# Side-chain swaps in a minibinder against a Croceibacter DUF306 protein

The target is a DUF306 domain-containing protein from Croceibacter.

Target sequence: MKAILKISLILTIFCLYSCAETQQVLETTGRVQLDGTYTITTLNGDSVNGMTINFSGITKRVSGNGGCNQYFADYTLNNLTLSIGDIGATKKACPNLDNETELFEALANVGSYNSVGKSLTLYSKDNNDVLIEATEN

Starting binder sequence: SKEEELEELIEEIIKNLIIAKILEEILDKTVEEKKKESSPGRRELLEELKSLIKTLIRKIAMKIILFLIAVFEIEND

The predicted pose of the binder on its target:
């Protein structure tokens, strides 16, 4: 009885520390898994060219080329949920801005990811549909 | 009750074993695979992740030992 009480107290203390460290491991794992430079191969199920995405695990920023303009945003990871913040971009006039707008709308709707080997897939936060498929360079 | 206490302890042991397995997979698949072609920034991030995982695995091992001691105490009561 007394030994069980001591063990319970010790376990309670360890649970408090382990919860914080578990969140830190999950966030840092996601930053490692995302970190890299990718060529986007599909956008909303359609093949695309000339689009890139770069995740920085250190700065927690995403950037790339949308086909014409350079873009950038911050991202956050919370319990395996990926969220991309407000997208800034250069404002060059180009013939095919509809694809670039579609990319920026897709990025704003990202809610999760999967990283296997050099393959990165980004999923919708609303319905888990595949928004973006990319390959690490 | 004694049976309820044992069931809770066994469930906690199983949960912690699963977490330890997941952490080992992260160490093997994420840390070791991403070390290849690593930039200085990625290497710094990988060392931080490795340190966090090792620390957490040590804490999980201690927690499992304490759960097993508690099970032994209940069965010998």
């Amino acid at each position: 009885m007394k030994a069980i009480l001591k063990i319970s107290l010790i376990l309670t203390i360890f649970c408090l520390y382990s919860c914080a460290e578990t969140q830190q491991v999950l966030e840092t794992t996601g930053r490692v898994q995302l970190d890299g430079t990718y060529t986007i191969t599909t956008l909303n199920g359609d093949s695309v060219n000339g689009m890139t995405i770069n995740f920085s695990g250190i700065t927690k920023r995403v950037s790339g080329n949308g086909g014409c303009n350079q873009y950038f945003a911050d991202y956050t990871l919370n319990n395996l949920t990926l969220s991309i913040g407000d997208i800034g971009a250069t404002k060059k006039a180009c013939p095919n801005l509809d694809n670039e707008t579609e990319l920026f709308e897709a990025l704003a709707n990202v809610g999760s990811y999967n990283s296997v080997g050099k393959s990165l897939t980004l999923y919708s936060k609303d319905n888990n549909d595949v928004l973006i498929e990319a390959t690490e360079n | 009750s004694k049976e309820e206490e044992l069931e809770e302890l066994i469930e906690e042991i199983i949960k912690n074993l699963i977490i330890a397995k997941i952490l080992e997979e992260i160490l093997d698949k994420t840390v070791e695979e991403k070390k290849k072609e690593s930039s200085p920034g990625r290497r710094e991030l990988l060392e931080e992740l490795k340190s966090l995982i090792k620390t957490l695995i040590r804490k999980i091992a201690m927690k499992i030992i304490l759960f097993l001691i508690a099970v032994f105490e209940i069965e010998n009561d």

However plausible they seem, all structures and binding effects described here are computed predictions, not measurements.

## Glu33 to Gln and Leu56 to Ala

The variant assessed here swaps binder Glu33 to Gln and Leu56 to Ala, and its predicted binding is stronger than that of the starting design. On the first helix, Glu33 has no lasting contact, whereas Gln hydrogen-bonds to target Ser115 and the backbone of Gly117. On the second helix, Leu56 rests against target Ser18 and Glu21, while the smaller Ala only grazes Glu21 and Val25. The new hydrogen bonds may explain the gain, but neither swap is isolated. Both carry forward in the incumbent, the best design so far.

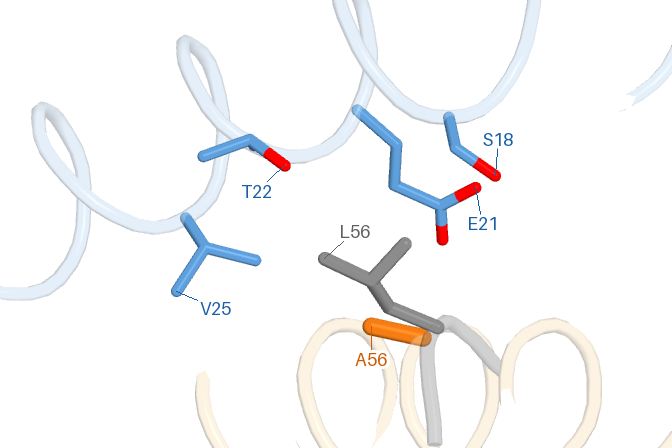
Binder Leu56 to Ala beside target Ser18, Glu21, Thr22 and Val25, with the old side chain gray, the new one orange and target residues blue. The close-ups each come from a single predicted structure, whose polar contacts are dashed; the discussion ignores those that don't recur across predictions.

## Ile19 to Arg, Leu49 to Tyr and Lys63 to Gln

This variant is predicted to bind far worse than the incumbent, and no reliable complex emerges. Binder Ile19 has no regular partner to lose, but Leu49 nestles against target Thr28, Thr29 and Val32, and Lys63 lies against target Phe14. The bulkier Tyr may disturb the fit in this setting, though any of the swaps could contribute. None is kept.

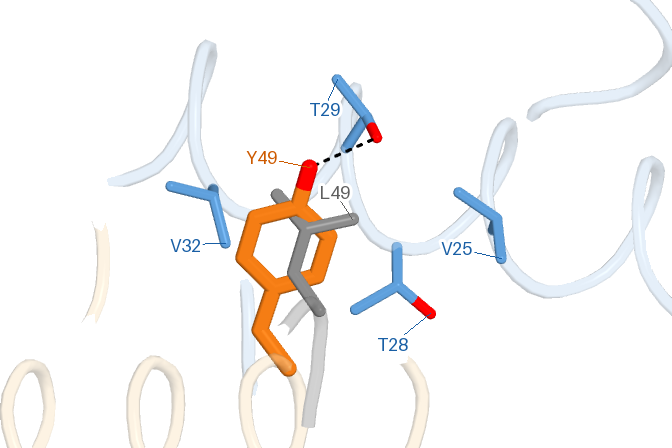
Binder Leu49 to Tyr near target Val25, Thr28, Thr29 and Val32.

## Glu44 to Gln, Leu52 to Met and Lys63 to Leu

Relative to the incumbent, these swaps make a far poorer predicted binder. Each new side chain keeps its predecessor's target partners: Gln44 meets Ile58, Met52 meets Gln24 and Thr28, and Leu63 meets Phe14. The losses lie elsewhere, as binder Leu49 leaves target Thr29 and Val32, and binder Met62 leaves Phe14. Swaps that preserve local contacts can apparently loosen others along the helix. The incumbent stays.

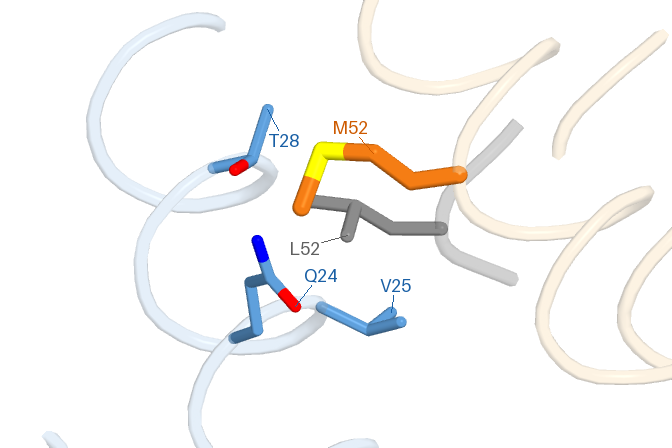
Binder Leu52 to Met near target Gln24, Val25 and Thr28.

## Ile19 to Arg and Leu49 to Tyr

With these swaps in place, the binder is predicted to underperform the incumbent by a wide margin, and its placement is uncertain. Binder Lys63 is intact, so its replacement is not needed for such a drop. Of the two sites, only 49 touches the target in the incumbent, making it the likelier cause. The pair is dropped.

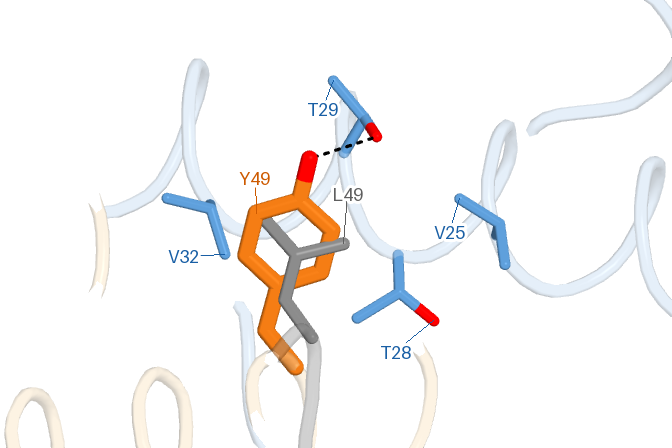
Binder Leu49 to Tyr, shown with target Val25, Thr28, Thr29 and Val32.

## Leu49 to Tyr and Ala56 to Leu

With this pair, predicted binding goes down sharply, and the model finds no dependable arrangement. Restoring binder Leu56 could fill out the light contact Ala makes with target Glu21 and Val25, yet it does not make Tyr49 workable here. Since Ile19 is unchanged, suspicion falls further on Tyr49 among these neighbors. The incumbent remains.

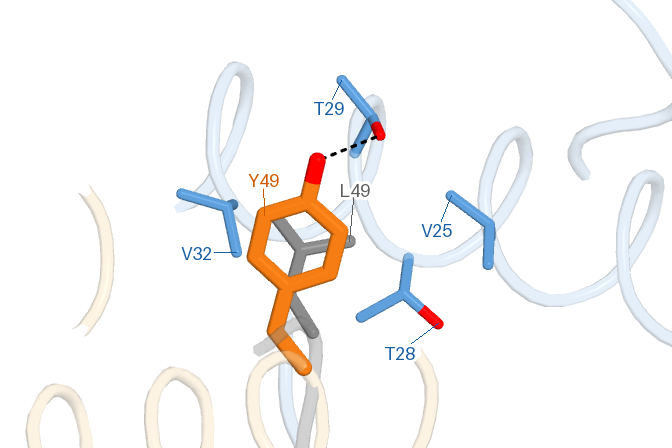
Target Val25, Thr28, Thr29 and Val32 around the binder's Leu49 to Tyr swap.

## Leu45 to Val, Leu49 to Thr and Lys59 to Tyr

The predicted binding of this variant is far weaker than the incumbent's, with no trustworthy docking. Binder Leu45 normally fits among target Arg31, Val32, Gly57 and Ile58. Val and Thr are shorter and branch near the backbone, so they may not reach the surfaces that the leucines cover. Tyr59 also lacks the charge with which Lys, besides hydrogen-bonding to target Tyr17, forms a salt bridge to target Glu21. All are discarded.

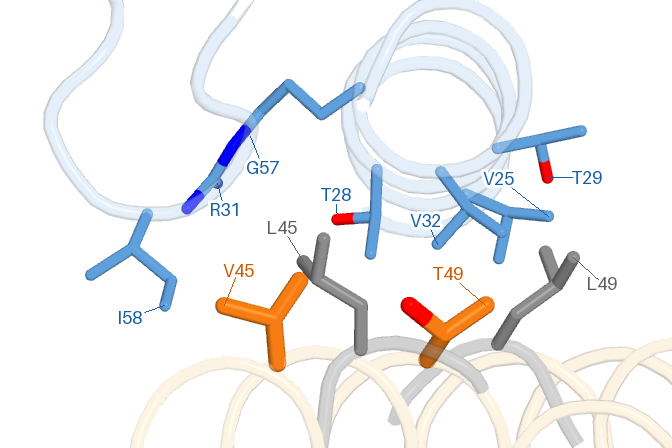
Binder Leu45 to Val and Leu49 to Thr near target Thr28, Thr29, Arg31, Val32, Gly57 and Ile58.

## Leu49 to Tyr and Lys63 to Gln

This variant is expected to bind far worse, again without a well-defined complex. The swaps alter the binder's contacts with target Thr28, Thr29 and Val32, and with Phe14. Tyr49 now accompanies a large drop with several different partners, which suggests that this incumbent accommodates the ring poorly. Neither swap is retained.

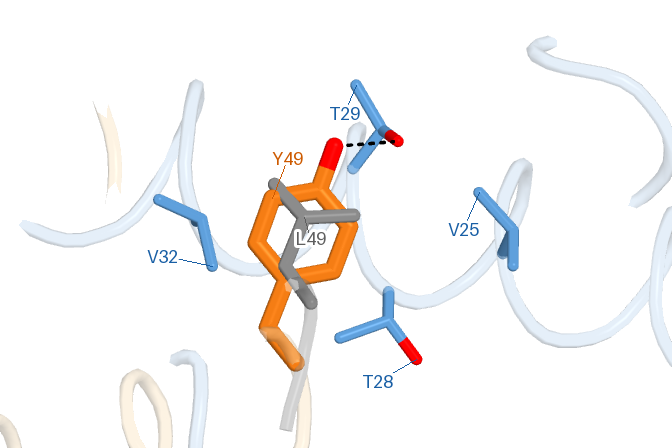
Binder Leu49 to Tyr alongside target Val25, Thr28, Thr29 and Val32.

## Leu45 to Gln, Lys59 to Phe and Phe67 to Asp

Relative to the incumbent, these swaps give a far poorer predicted binder that cannot be placed reliably. Gln45 puts a polar amide by target Val32 and Ile58, Phe59 cannot form a salt bridge with target Glu21, and Asp67 brings a charge where Phe leans on target Leu11. Each is a plausible mismatch, and their effects cannot be separated. The incumbent stands.

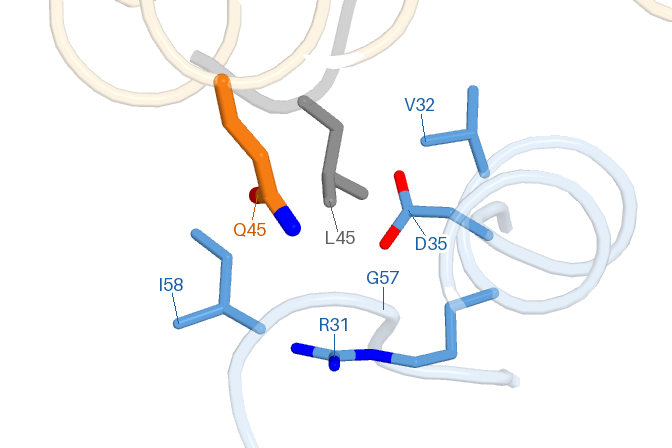
Binder Leu45 to Gln near target Arg31, Val32, Asp35, Gly57 and Ile58.

## Gln33 to Met, Glu48 to Ala and Ala56 to Val

With these swaps, the binder underperforms the incumbent in the prediction. Met33 gives up the hydrogen bonds to target Ser115 and Gly117 and merely brushes Val32. Ala48 loses the contact of Glu with target Thr28 and its salt bridge to Arg31. Val56 does meet target Glu21, but binder Thr30 and Met62 leave target Val32 and Phe14, respectively. The added contact seems too little to repay these losses, and the variant is set aside.

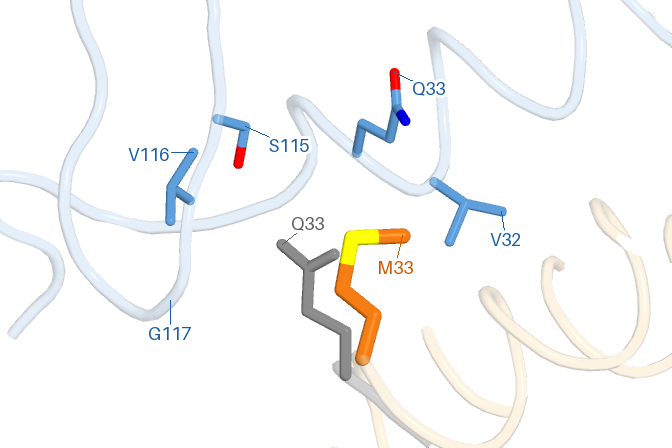
Binder Gln33 to Met near target Val32, Gln33, Ser115, Val116 and Gly117.

## Lys34 to Leu and Leu45 to Gln

Predicted binding falls steeply with this pair, leaving no credible bound structure. Binder Lys34 forms a salt bridge with target Glu136 and hydrogen-bonds to target Tyr38 and the backbone of Gln33 and Asp35. A Leu side chain can do none of this. Gln45 meanwhile makes a hydrophobic contact site polar. Either change could be costly, and neither is kept.

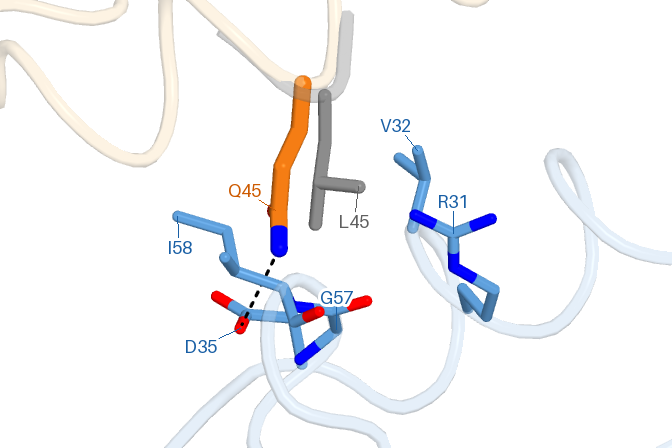
Binder Leu45 to Gln, shown with target Arg31, Val32, Asp35, Gly57 and Ile58.

## Leu23 to Ile and Arg42 to Ile

The computed binding of this variant is far weaker than the incumbent's, and its position on the target is unresolved. Binder Leu23 only skims target Val25. Arg42, however, forms salt bridges with target Asp35 and Glu136 and hydrogen-bonds to the Asp35 backbone. Removing its charge is the likelier cause, although Ile23 could affect how the binder's helices fit together. The incumbent is unchanged.

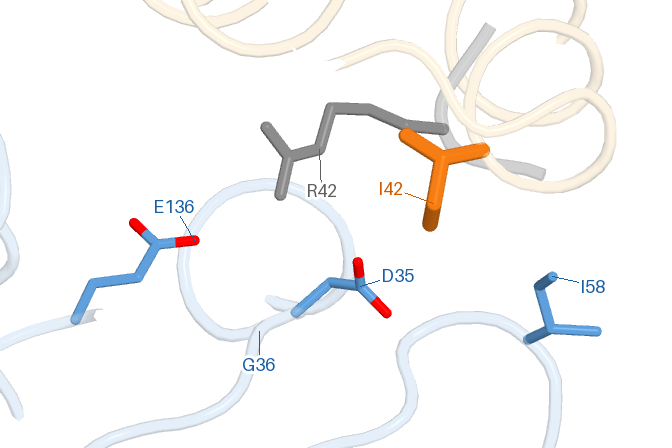
Binder Arg42 to Ile near target Asp35, Gly36, Ile58 and Glu136.

## Leu52 to Asn, Ala56 to Leu and Lys63 to Gln

This variant is predicted to bind the target better. Leu52 lies against target Gln24 and Thr28, whereas the small, polar Asn hydrogen-bonds to Thr28. Leu56 turns a glancing touch on target Glu21 and Val25 into fuller contact. Gln63 lets go of target Phe14, and as the binder repositions, its Met62 also leaves Phe14, while its Thr30 and Lys34 stop resting on target Val32. A better fit along the middle of the second helix may outweigh these losses. All three swaps enter the new incumbent.

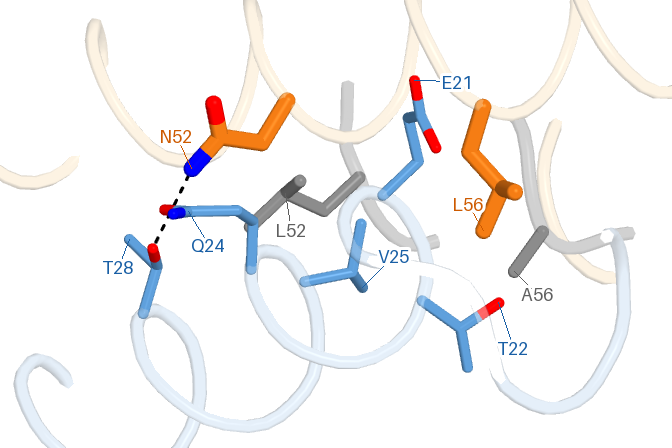
Binder Leu52 to Asn and Ala56 to Leu near target Glu21, Thr22, Gln24, Val25 and Thr28.

## Ile19 to Leu, Leu45 to Gln and Leu49 to Gln

Relative to the new incumbent, these swaps yield a far poorer predicted binder with no convincing placement. Binder Ile19 has no consistent target contact, but Leu45 and Leu49 both cover target Val32 and its surroundings. Burying amides there probably costs them their water without supplying suitable partners. Every variant containing Gln45 fares badly, though always alongside other swaps. The incumbent stays.

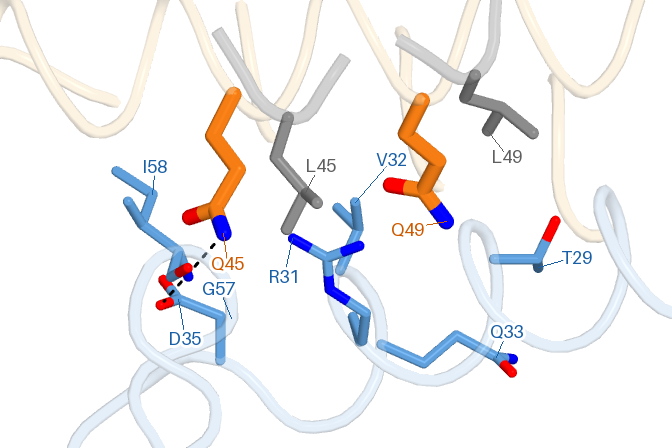
Binder Leu45 to Gln and Leu49 to Gln near target Thr29, Arg31, Val32, Asp35, Gly57 and Ile58.

## Glu12 to Asp, Glu48 to Ile and Leu49 to Phe

With these swaps in place, the binder is predicted to fall far short of the incumbent. Binder position 12 stays clear of the target, Phe49 keeps the contacts with target Thr28, Thr29 and Val32, and binder Ile74 gains one with target Ala3. Ile48, however, loses the salt bridge to target Arg31 and only grazes Thr28 and Ile58. As with Ala48, the missing charge is a reasonable suspect. Nothing carries forward.

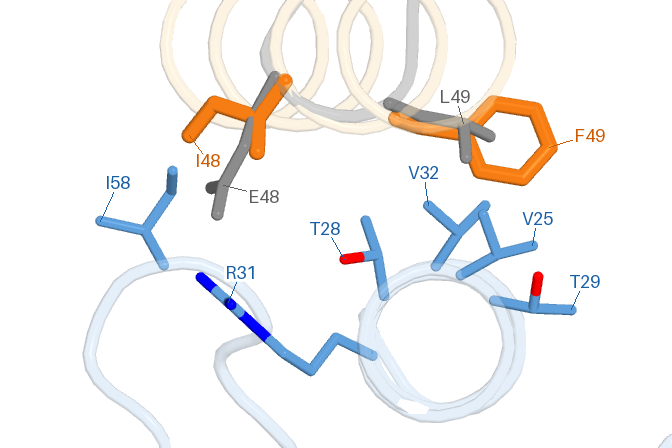
Binder Leu49 to Phe and Glu48 to Ile near target Val25, Thr28, Thr29, Arg31, Val32 and Ile58.

## Leu49 to Phe, Lys59 to Ile and Ile60 to Val

Predicted binding goes down with these swaps. Phe49 again keeps the partners of Leu. Ile59 touches target Tyr17 and Ser18 in addition to Glu21, and Val60 newly brushes Ser18. The binder shifts, bringing its Thr55 against target Glu21 and its Met62 against Phe14, while its Gln63 hydrogen-bonds to the Phe14 backbone. These added contacts do not explain the decline. The incumbent holds.

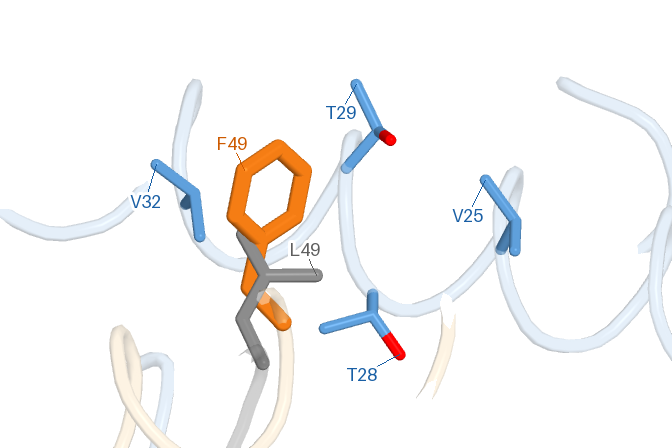
Binder Leu49 to Phe near target Val25, Thr28, Thr29 and Val32.

## Ile19 to Arg, Gln33 to Glu and Leu49 to Tyr

The predicted binding of this variant is stronger than the incumbent's. Arg19, like Ile, makes no lasting target contact, and Glu33 gives up only a faint touch on target Val32. The binder settles into a shifted position, where Tyr49 covers target Thr28, Thr29 and Val32 and adds a hydrogen bond to Thr29 that neither Leu nor Phe can offer. All three swaps are kept.

The same Arg19 and Tyr49 pair fares very badly in the earlier setting, so context matters. One possibility is that Asn52, a helical turn away and smaller than Leu, allows a placement that suits the ring. Positions 33, 56 and 63 also differ, however, so this remains an inference.

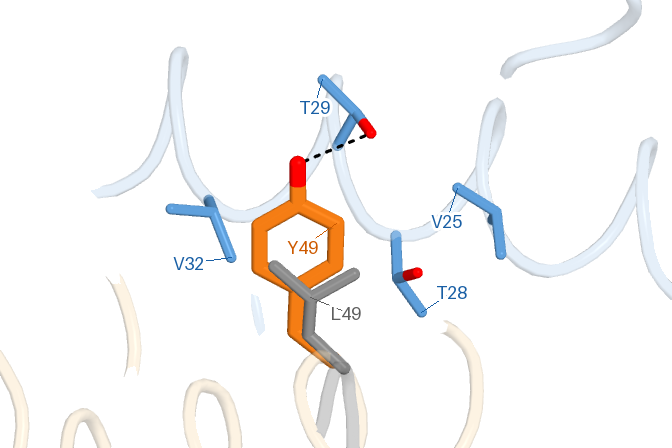
Binder Leu49 to Tyr with target Val25, Thr28, Thr29 and Val32.

## The resulting design

This last variant is the best overall, with a confidently modelled interface and far better predicted binding than the start. Its net swaps are Ile19 to Arg, Leu49 to Tyr, Leu52 to Asn and Lys63 to Gln, since positions 33 and 56 return to their original residues.

Final binder sequence: SKEEELEELIEEIIKNLIRAKILEEILDKTVEEKKKESSPGRRELLEEYKSNIKTLIRKIAMQIILFLIAVFEIEND

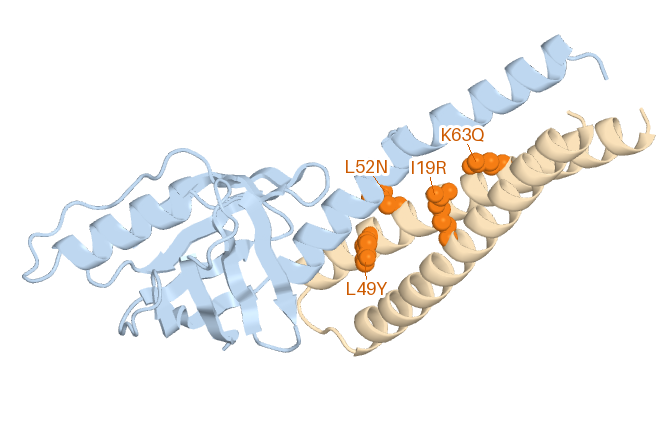
The whole final complex, with the target pale blue, the binder pale orange and side chains that differ from the start as orange spheres.

## What this target asks of a binder

The predictions favor an interface carried by the binder's second helix, from position 42 to 59. Hydrophobic side chains form its core: Leu45 among target Arg31, Val32, Asp35, Gly57 and Ile58, Leu46 against Val32, Ile53 against Val25, and Leu56 against Glu21, Thr22 and Val25. Binder Glu44 also rests on target Ile58.

Polar groups are favored where they have matching partners. Binder Arg42 pairs with target Asp35, Glu48 pairs with target Arg31, and Lys59 lies against target Glu21. Binder Tyr49 and Asn52 hydrogen-bond to target Thr29 and Thr28, respectively, and are best treated as a combination, since Tyr49 is disfavored in every variant that retains Leu52.

Although no swap is tested alone, the predictions argue against shortening Leu45 or making it polar, placing Thr, Gln or Phe at 49, and removing the charges at 42, 48 or 59. They favor a good fit to the target's helical stretch from Glu21 to Val32 and the neighboring loops over extra contacts farther away.